# Binder design review: a bacterial DUF6036 domain-containing protein

The target was a bacterial DUF6036 domain-containing protein. Its site comprised a strand available for backbone pairing and the surrounding strands, loops and helices, and its partner was a 66-residue minibinder. Every structure and outcome here was computed by prediction, and none was measured.

Target sequence: MLSRDFVEFIELLNSNSVRYLVVGGYAVAFHGHPRYTKDLDVWVQRSPDNAQNLLKALETFGFGSVDITEEDFLKENYVIQLGYPPNRIDLLTSIKGVDFDTCYASKIQADVSGIPIDFIDIDSLKKNKLASGRPQDIADVENLE

Starting binder: QRRRMANPPPGTFLLVFIIRVDDDGRQSIIRAALVPPPDYDDDPALRRRAERALDAHAREIAARPQ

Predicted starting complex, target first:
């Protein structure tokens, strides 16, 4: 079950037409291997339209006075991290091994915690985890098989 | 009081980090920012808590890449 802050944030992404995919630990849990995870990891498309929609969502979420810019969402290999534990949201502009538009075309939308959420598909998640190659990433791939 | 992450009650704050991740997964902080409540400038204890939280999380980023 997602925390209230995470649900509200995803609702704002949906209502502002942001193109995103939930990845990381919550995606692993969604695909059938529940494990403890604190952070919500959200992969976002790098495009000017999506960056503008993201900034609108962030303004509504209460981050409008913070120095987060359109360019921050257009650069590869950036993480925009909101808050700190226990309620941390990571907005990722790229992840290893996969292309956003390809994964977005294969996304899995599911009703979780009462809202529709766009998840990375299992095959793309495995590709990402294998390219990342950390011990937890390899364990995640093995448990999803 | 914690209805929304970015709209905290008076006397609280939130942090934002802009982080670059290299090819080997190492993280470096590009910018850090604060979402202060209205009383931030007049509350020395809140400012100290914010400084400690920034320092603690910066150390976490340096020690545990995403």
């Amino acid at each position: 079950m997602l925390s209230r802050d995470f649900v509200e944030f995803i609702e704002l992404l949906n209502s502002n037409s942001v193109r995103y995919l939930v990845v990381g630990g919550y995606a692993v849990a969604f695909h059938g291997h529940p494990r403890y995870t604190k952070d919500l990891d959200v992969w976002v498309q790098r495009s000017p339209d999506n960056a503008q929609n993201l900034l609108k969502a962030l303004e509504t979420f209460g981050f409008g006075s913070v120095d987060i810019t359109e360019e921050d969402f257009l650069k590869e290999n950036y993480v925009i991290q909101l808050g700190y534990p226990p309620n941390r949201i990571d907005l990722l502009t790229s992840i290893k091994g996969v292309d956003f538009d390809t994964c977005y075309a294969s996304k899995i939308q599911a009703d979780v915690s009462g809202i529709p959420i766009d998840f990375i598909d299992i095959d793309s998640l495995k590709k990402n985890k294998l390219a990342s190659g950390r011990p937890q990433d390899i364990a995640d791939v093995e448990n999803l098989e | 009081q914690r209805r929304r992450m970015a709209n905290p009650p008076p006397g609280t704050f939130l942090l934002v980090f802009i982080i670059r991740v290299d090819d080997d997964g190492r993280q470096s902080i590009i910018r850090a920012a604060l979402v202060p409540p209205p009383d931030y400038d007049d509350d020395p204890a809140l400012r100290r808590r914010a400084e400690r939280a920034l320092d603690a999380h910066a150390r976490e980023i340096a020690a545990r890449p995403q």

Each design was compared with the parent sequence, meaning the best binder up to that point. All swaps were in the binder, and they were carried forward only where stated.

## The paired strand and the N-terminal loop

For F17N+A53F, predicted binding worsened sharply. Binder N17 kept the backbone pairing with target Q81 and added a hydrogen bond to it, while binder H57 lost its own. Position 53 made no lasting target contact either way. The contacts hardly explained so large a loss; the binder's internal packing may have suffered.

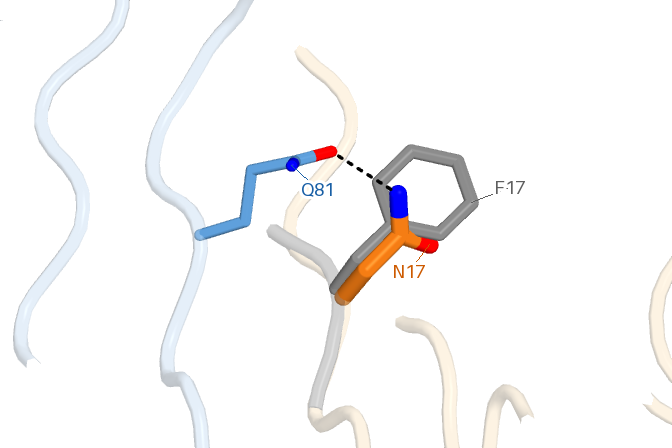
Binder swap F17N beside target Q81, with the old side chain gray, the new one orange and the target blue. The close-ups each come from a single predicted structure, whose polar contacts are dashed; some don't hold up in repeat predictions, and the text doesn't count them.

When introduced, R3S+H57R improved predicted binding, and both swaps were kept. Binder R3 had only grazed target D5, whereas the small serine settled against target R4, D5 and E8, hydrogen bonding to both acids. Binder R57 preserved histidine's hydrogen bond to target Q81 and also lay against target R88 despite their like charges. Neither swap could be credited alone.

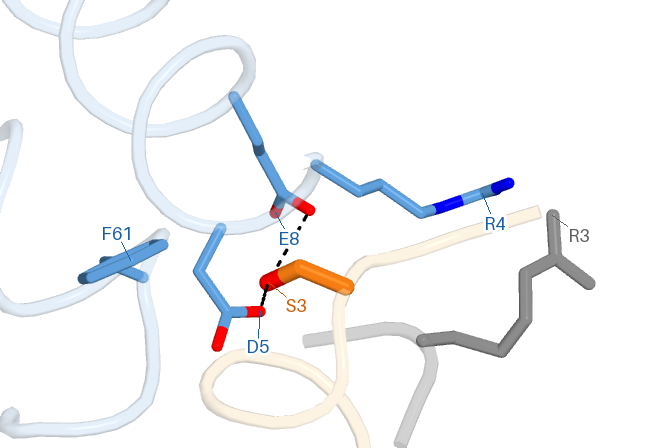
Binder swap R3S with target R4, D5, E8 and F61.

Modelled binding by the S3A+R57Q design resembled that of the parent sequence. Binder A3 lacked serine's side-chain hydrogen bonds but rested against target E8 and F61. Neutral binder Q57 hydrogen bonded to target Q81 and R88, removing the like-charge pairing. The changes either offset each other or mattered little.

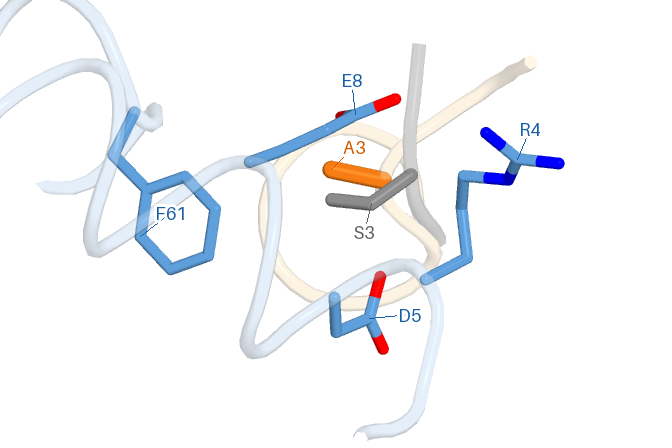
Binder swap S3A with target R4, D5, E8 and F61.

The F13K+F17Y design was predicted to bind far less tightly than the parent sequence. Binder K13 gave up phenylalanine's contact with target Y84, while binder Y17 retained the backbone bond to target Q81. Lost aromatic packing or a poorly accommodated tyrosine hydroxyl could have been responsible.

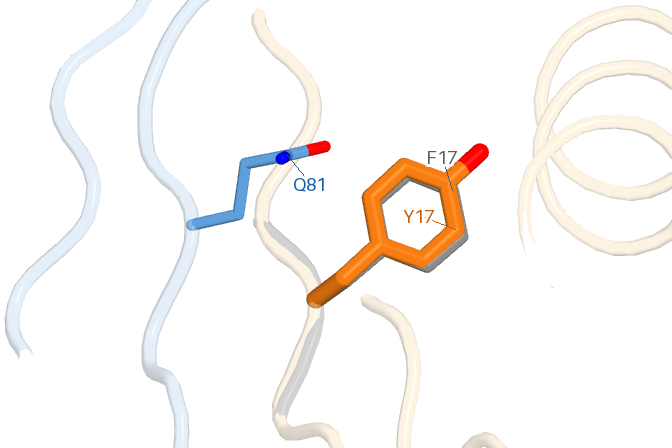
Binder swap F17Y beside target Q81.

## The second strand, the helix and the C-terminus

With R2V+R31L, predicted binding held. Binder position 2 stayed at the fringe of target R4 and E8. Binder L31 still touched target D67 but lacked arginine's hydrogen bond to that backbone and its salt bridges to target D67 and D72. Those charge pairs apparently added little, as often happens where water competes for them.

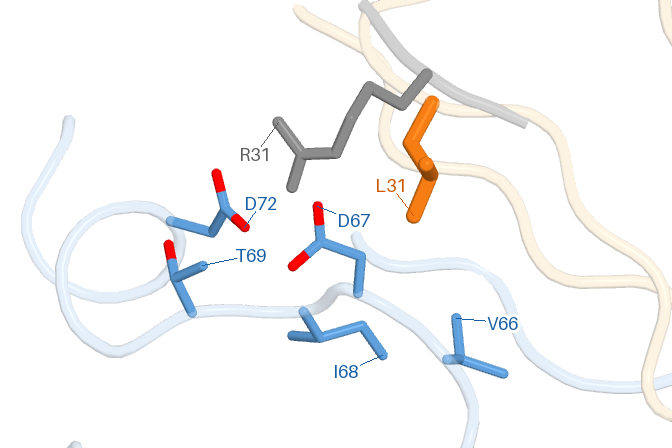
Binder swap R31L with target V66, D67, I68, T69 and D72.

Introducing L15Q+Q66R strengthened computed binding, and this design became the parent sequence. Binder Q15 kept the backbone bond to target G83, exchanging leucine's contact with target Y84 for a hydrogen bond to target R88. Binder Q66 had merely brushed target R134; arginine instead formed salt bridges with target D41 and D90 and lay against V79. Either new polar pairing might have contributed.

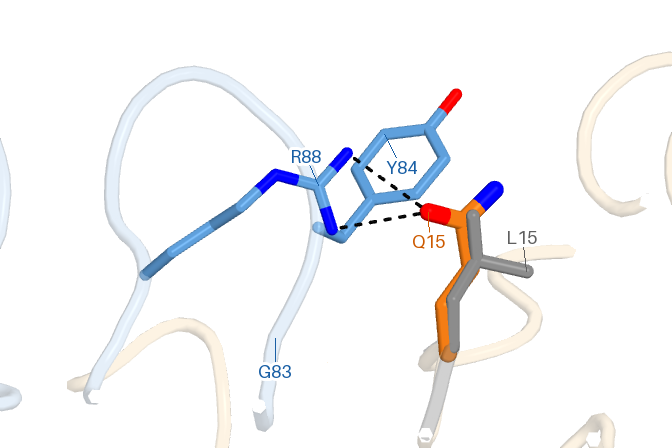
Binder swap L15Q with target G83, Y84 and R88.

Predicted binding by the I30V+R57Q design was close to that of the parent sequence. Binder V30 met target Y78 more steadily than isoleucine had, and binder Q57 again hydrogen bonded to target Q81 and R88. Relieving the like-charge pairing brought no evident benefit, suggesting that either long polar side chain could serve.

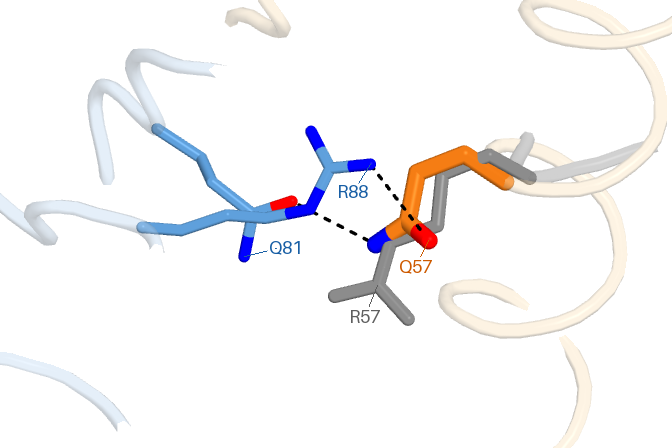
Binder swap R57Q with target Q81 and R88.

The S3I+I18N design was expected to bind about as tightly as the parent sequence. Binder I3 lost serine's hold on target R4, D5 and E8. Binder N18 left target Y78, stayed against I80 and hydrogen bonded to D72. That acidic neighbour may have made a polar side chain acceptable, and the serine contacts looked dispensable.

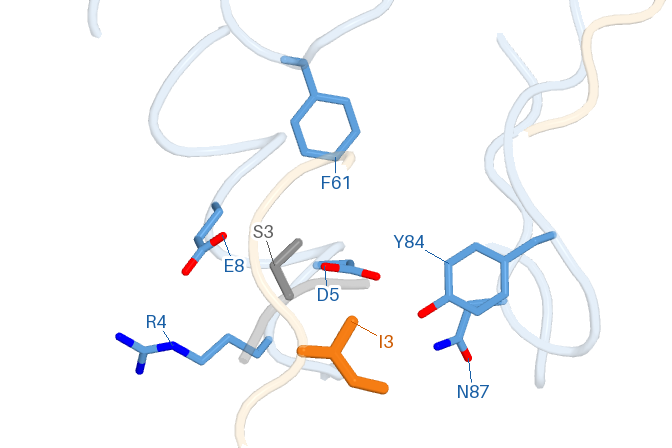
Binder swap S3I with target R4, D5, E8, F61, Y84 and N87.

## The central strand and the hydrophobic patch

For V16R+I19S+I61V, modelled binding worsened. Binder V16 had nestled among target F63, V66, I68 and L82; arginine reached target D67 for a salt bridge but lost F63 and V66. Binder S19 kept the backbone bond to target V79 without isoleucine's packing, and binder position 61 remained marginal to target Q81. Reduced nonpolar contact was a plausible cause, though no swap was isolated.

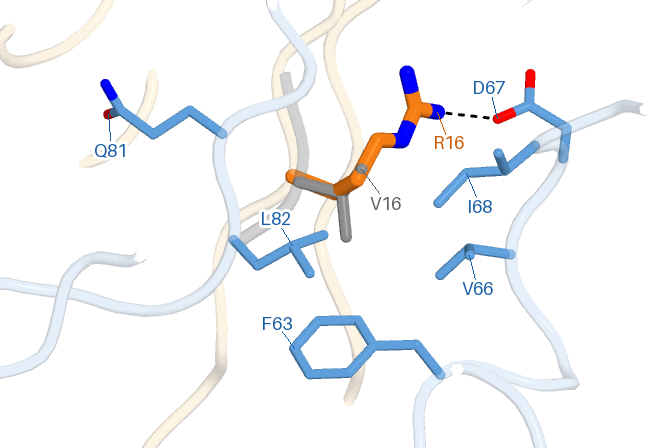
Binder swap V16R with target F63, V66, D67, I68 and L82.

Once introduced, F17G+R66K severely impaired predicted binding. Binder G17 still paired with the backbone of target Q81, but glycine's flexibility and missing side chain could have destabilized the strand. Binder K66, although positive, retained none of arginine's contacts with target D41, D90 and V79. Binder Q15 also lost its bond to target R88.

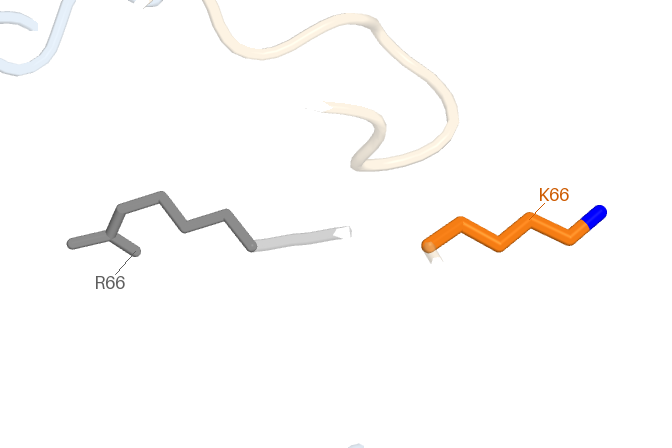
Binder swap R66K, with the old binder laid onto the new pose and no target residue near enough to draw.

Computed binding by the A6Y+V35W design resembled that of the parent sequence. Binder Y6 leaned on target F61, which alanine had scarcely reached. Binder W35 kept contact with target F63, left V66 and hydrogen bonded to the backbone of G62. This edge of the patch seemed to accept larger rings without rewarding them.

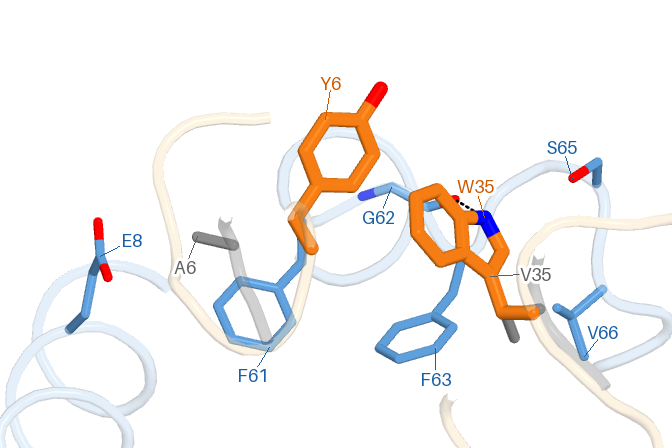
Binder swaps V35W and A6Y with target E8, F61, G62, F63, S65 and V66.

The A6F+F17W complex was predicted to be about as tight as that of the parent sequence. Unlike alanine, binder F6 engaged target D5, F61, L82 and I89, although binder S3 and R4 lost some contacts. Binder W17 kept the backbone bond to target Q81 and added packing there, suggesting that another large, mostly nonpolar ring could replace phenylalanine.

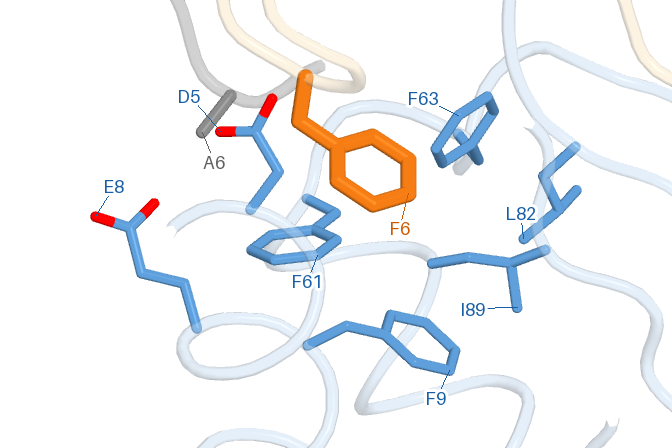
Binder swap A6F with target D5, E8, F9, F61, F63, L82 and I89.

## The acidic flanks of the site

With R2N+I19E, expected binding held. Binder position 2 remained peripheral, while binder E19 kept the backbone bond to target V79 but lost the side-chain contact. Binder R66 gave up its salt bridges to target D41 and D90 and approached the positive target R134, which argued against those bridges being essential.

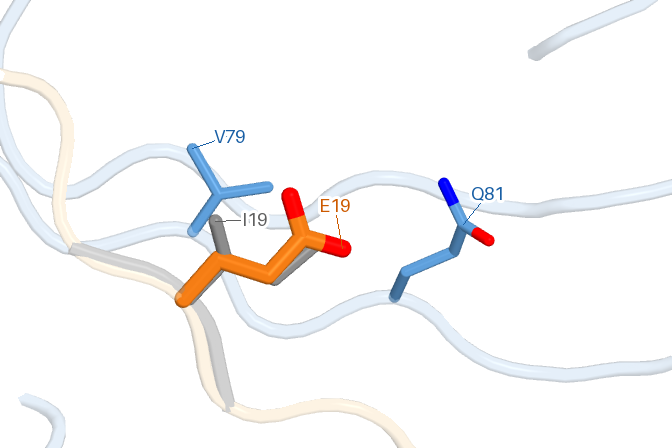
Binder swap I19E with target V79 and Q81.

Introducing F17Q+R57N+R66L greatly weakened predicted binding. Binder Q17 preserved the backbone pairing with target Q81. The shorter binder N57 hydrogen bonded to target R88 but no longer to Q81, and binder L66 exchanged the salt bridges for a glancing contact with target R134. The loss fitted a need for a ring at binder position 17, but any of the swaps could have contributed.

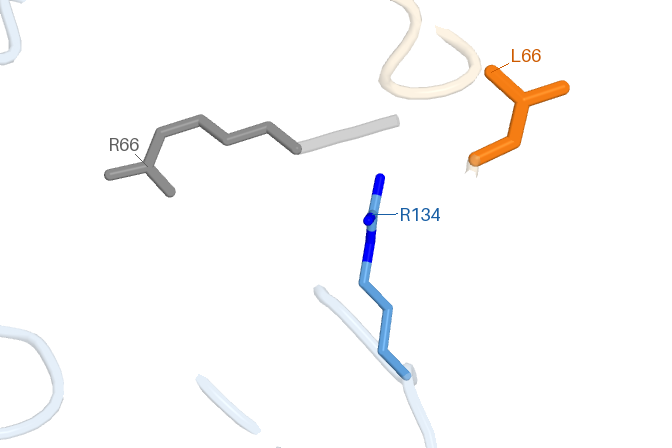
Binder swap R66L near target R134, with the old binder laid onto the new pose.

Modelled binding by the I29V+A33L+D42G design surpassed that of the parent sequence, and all three swaps were kept. Binder A33 had hardly reached target V66; the longer leucine rested on target D67, where binder R31 ceased to pack. Binder positions 29 and 42 had no persistent target contact before or after. Leucine may have improved the fit, but effects within the binder were also possible.

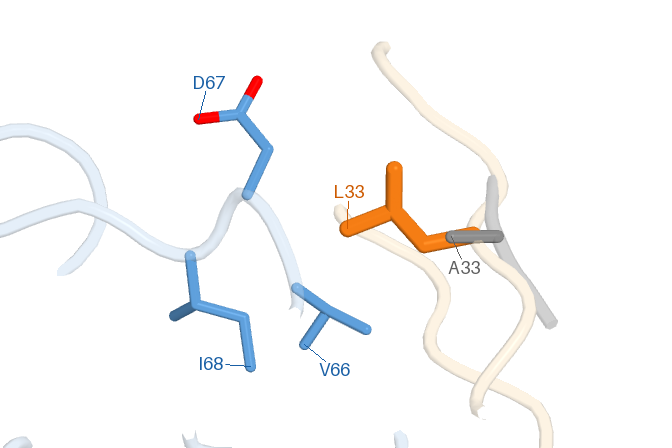
Binder swap A33L with target V66, D67 and I68.

The S3Y+R66Y design was predicted to bind about as tightly as the parent sequence. Binder Y3 left target R4, D5 and E8 and only skimmed Y84. Binder Y66 lost the salt bridges but lay against target V79 and L92, hydrogen bonded to D90 and bonded through its backbone to R134. These contacts may have compensated for the missing charge.

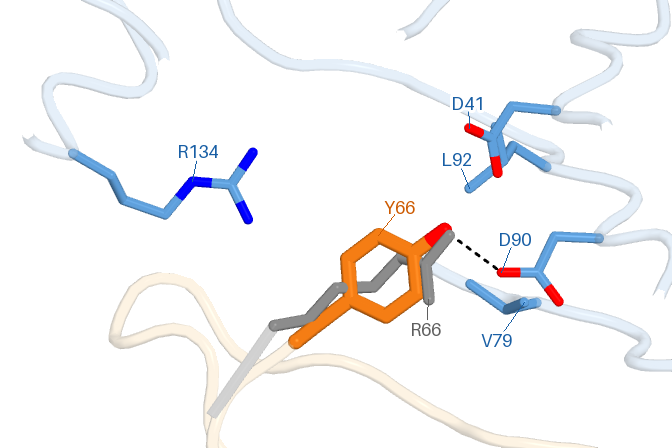
Binder swap R66Y with target D41, V79, D90, L92 and R134.

## The whole interface

The best design overall carried R3S+L15Q+I29V+A33L+D42G+H57R+Q66R. Its predicted binding was far better than that of the starting binder, and its interface was modelled with confidence.

Final binder: QRSRMANPPPGTFLQVFIIRVDDDGRQSVIRALLVPPPDYDGDPALRRRAERALDARAREIAARPR

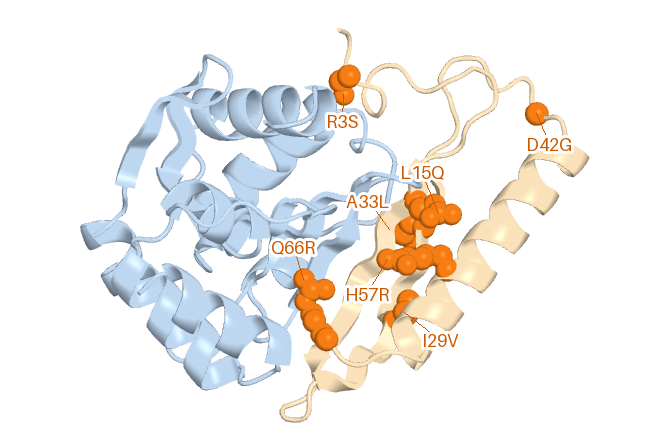
The final complex, with the target pale blue, the binder pale orange and side chains that differ from the start as orange spheres.

The predictions favored a binder strand whose positions 15, 17, 19 and 21 paired with the backbone of target G83, Q81, V79 and N77. Binder position 16 appeared to need a nonpolar side chain facing target F63, I68 and L82, and position 17 phenylalanine or tryptophan. Around that strand, favored binders had glutamine at 15 and arginine or glutamine at 57 near target R88, leucine at 33 against target D67, and arginine or tyrosine at 66 near target D90. Binder positions 2, 3 and 6 accepted varied side chains.

The predictions disfavored binders with asparagine, glutamine, glycine or tyrosine at 17, lysine at 13 or arginine at 16, although each came with other swaps. On balance, they favored preserving the nonpolar side chains at 13, 16 and 17 over trading them for extra hydrogen bonds or salt bridges.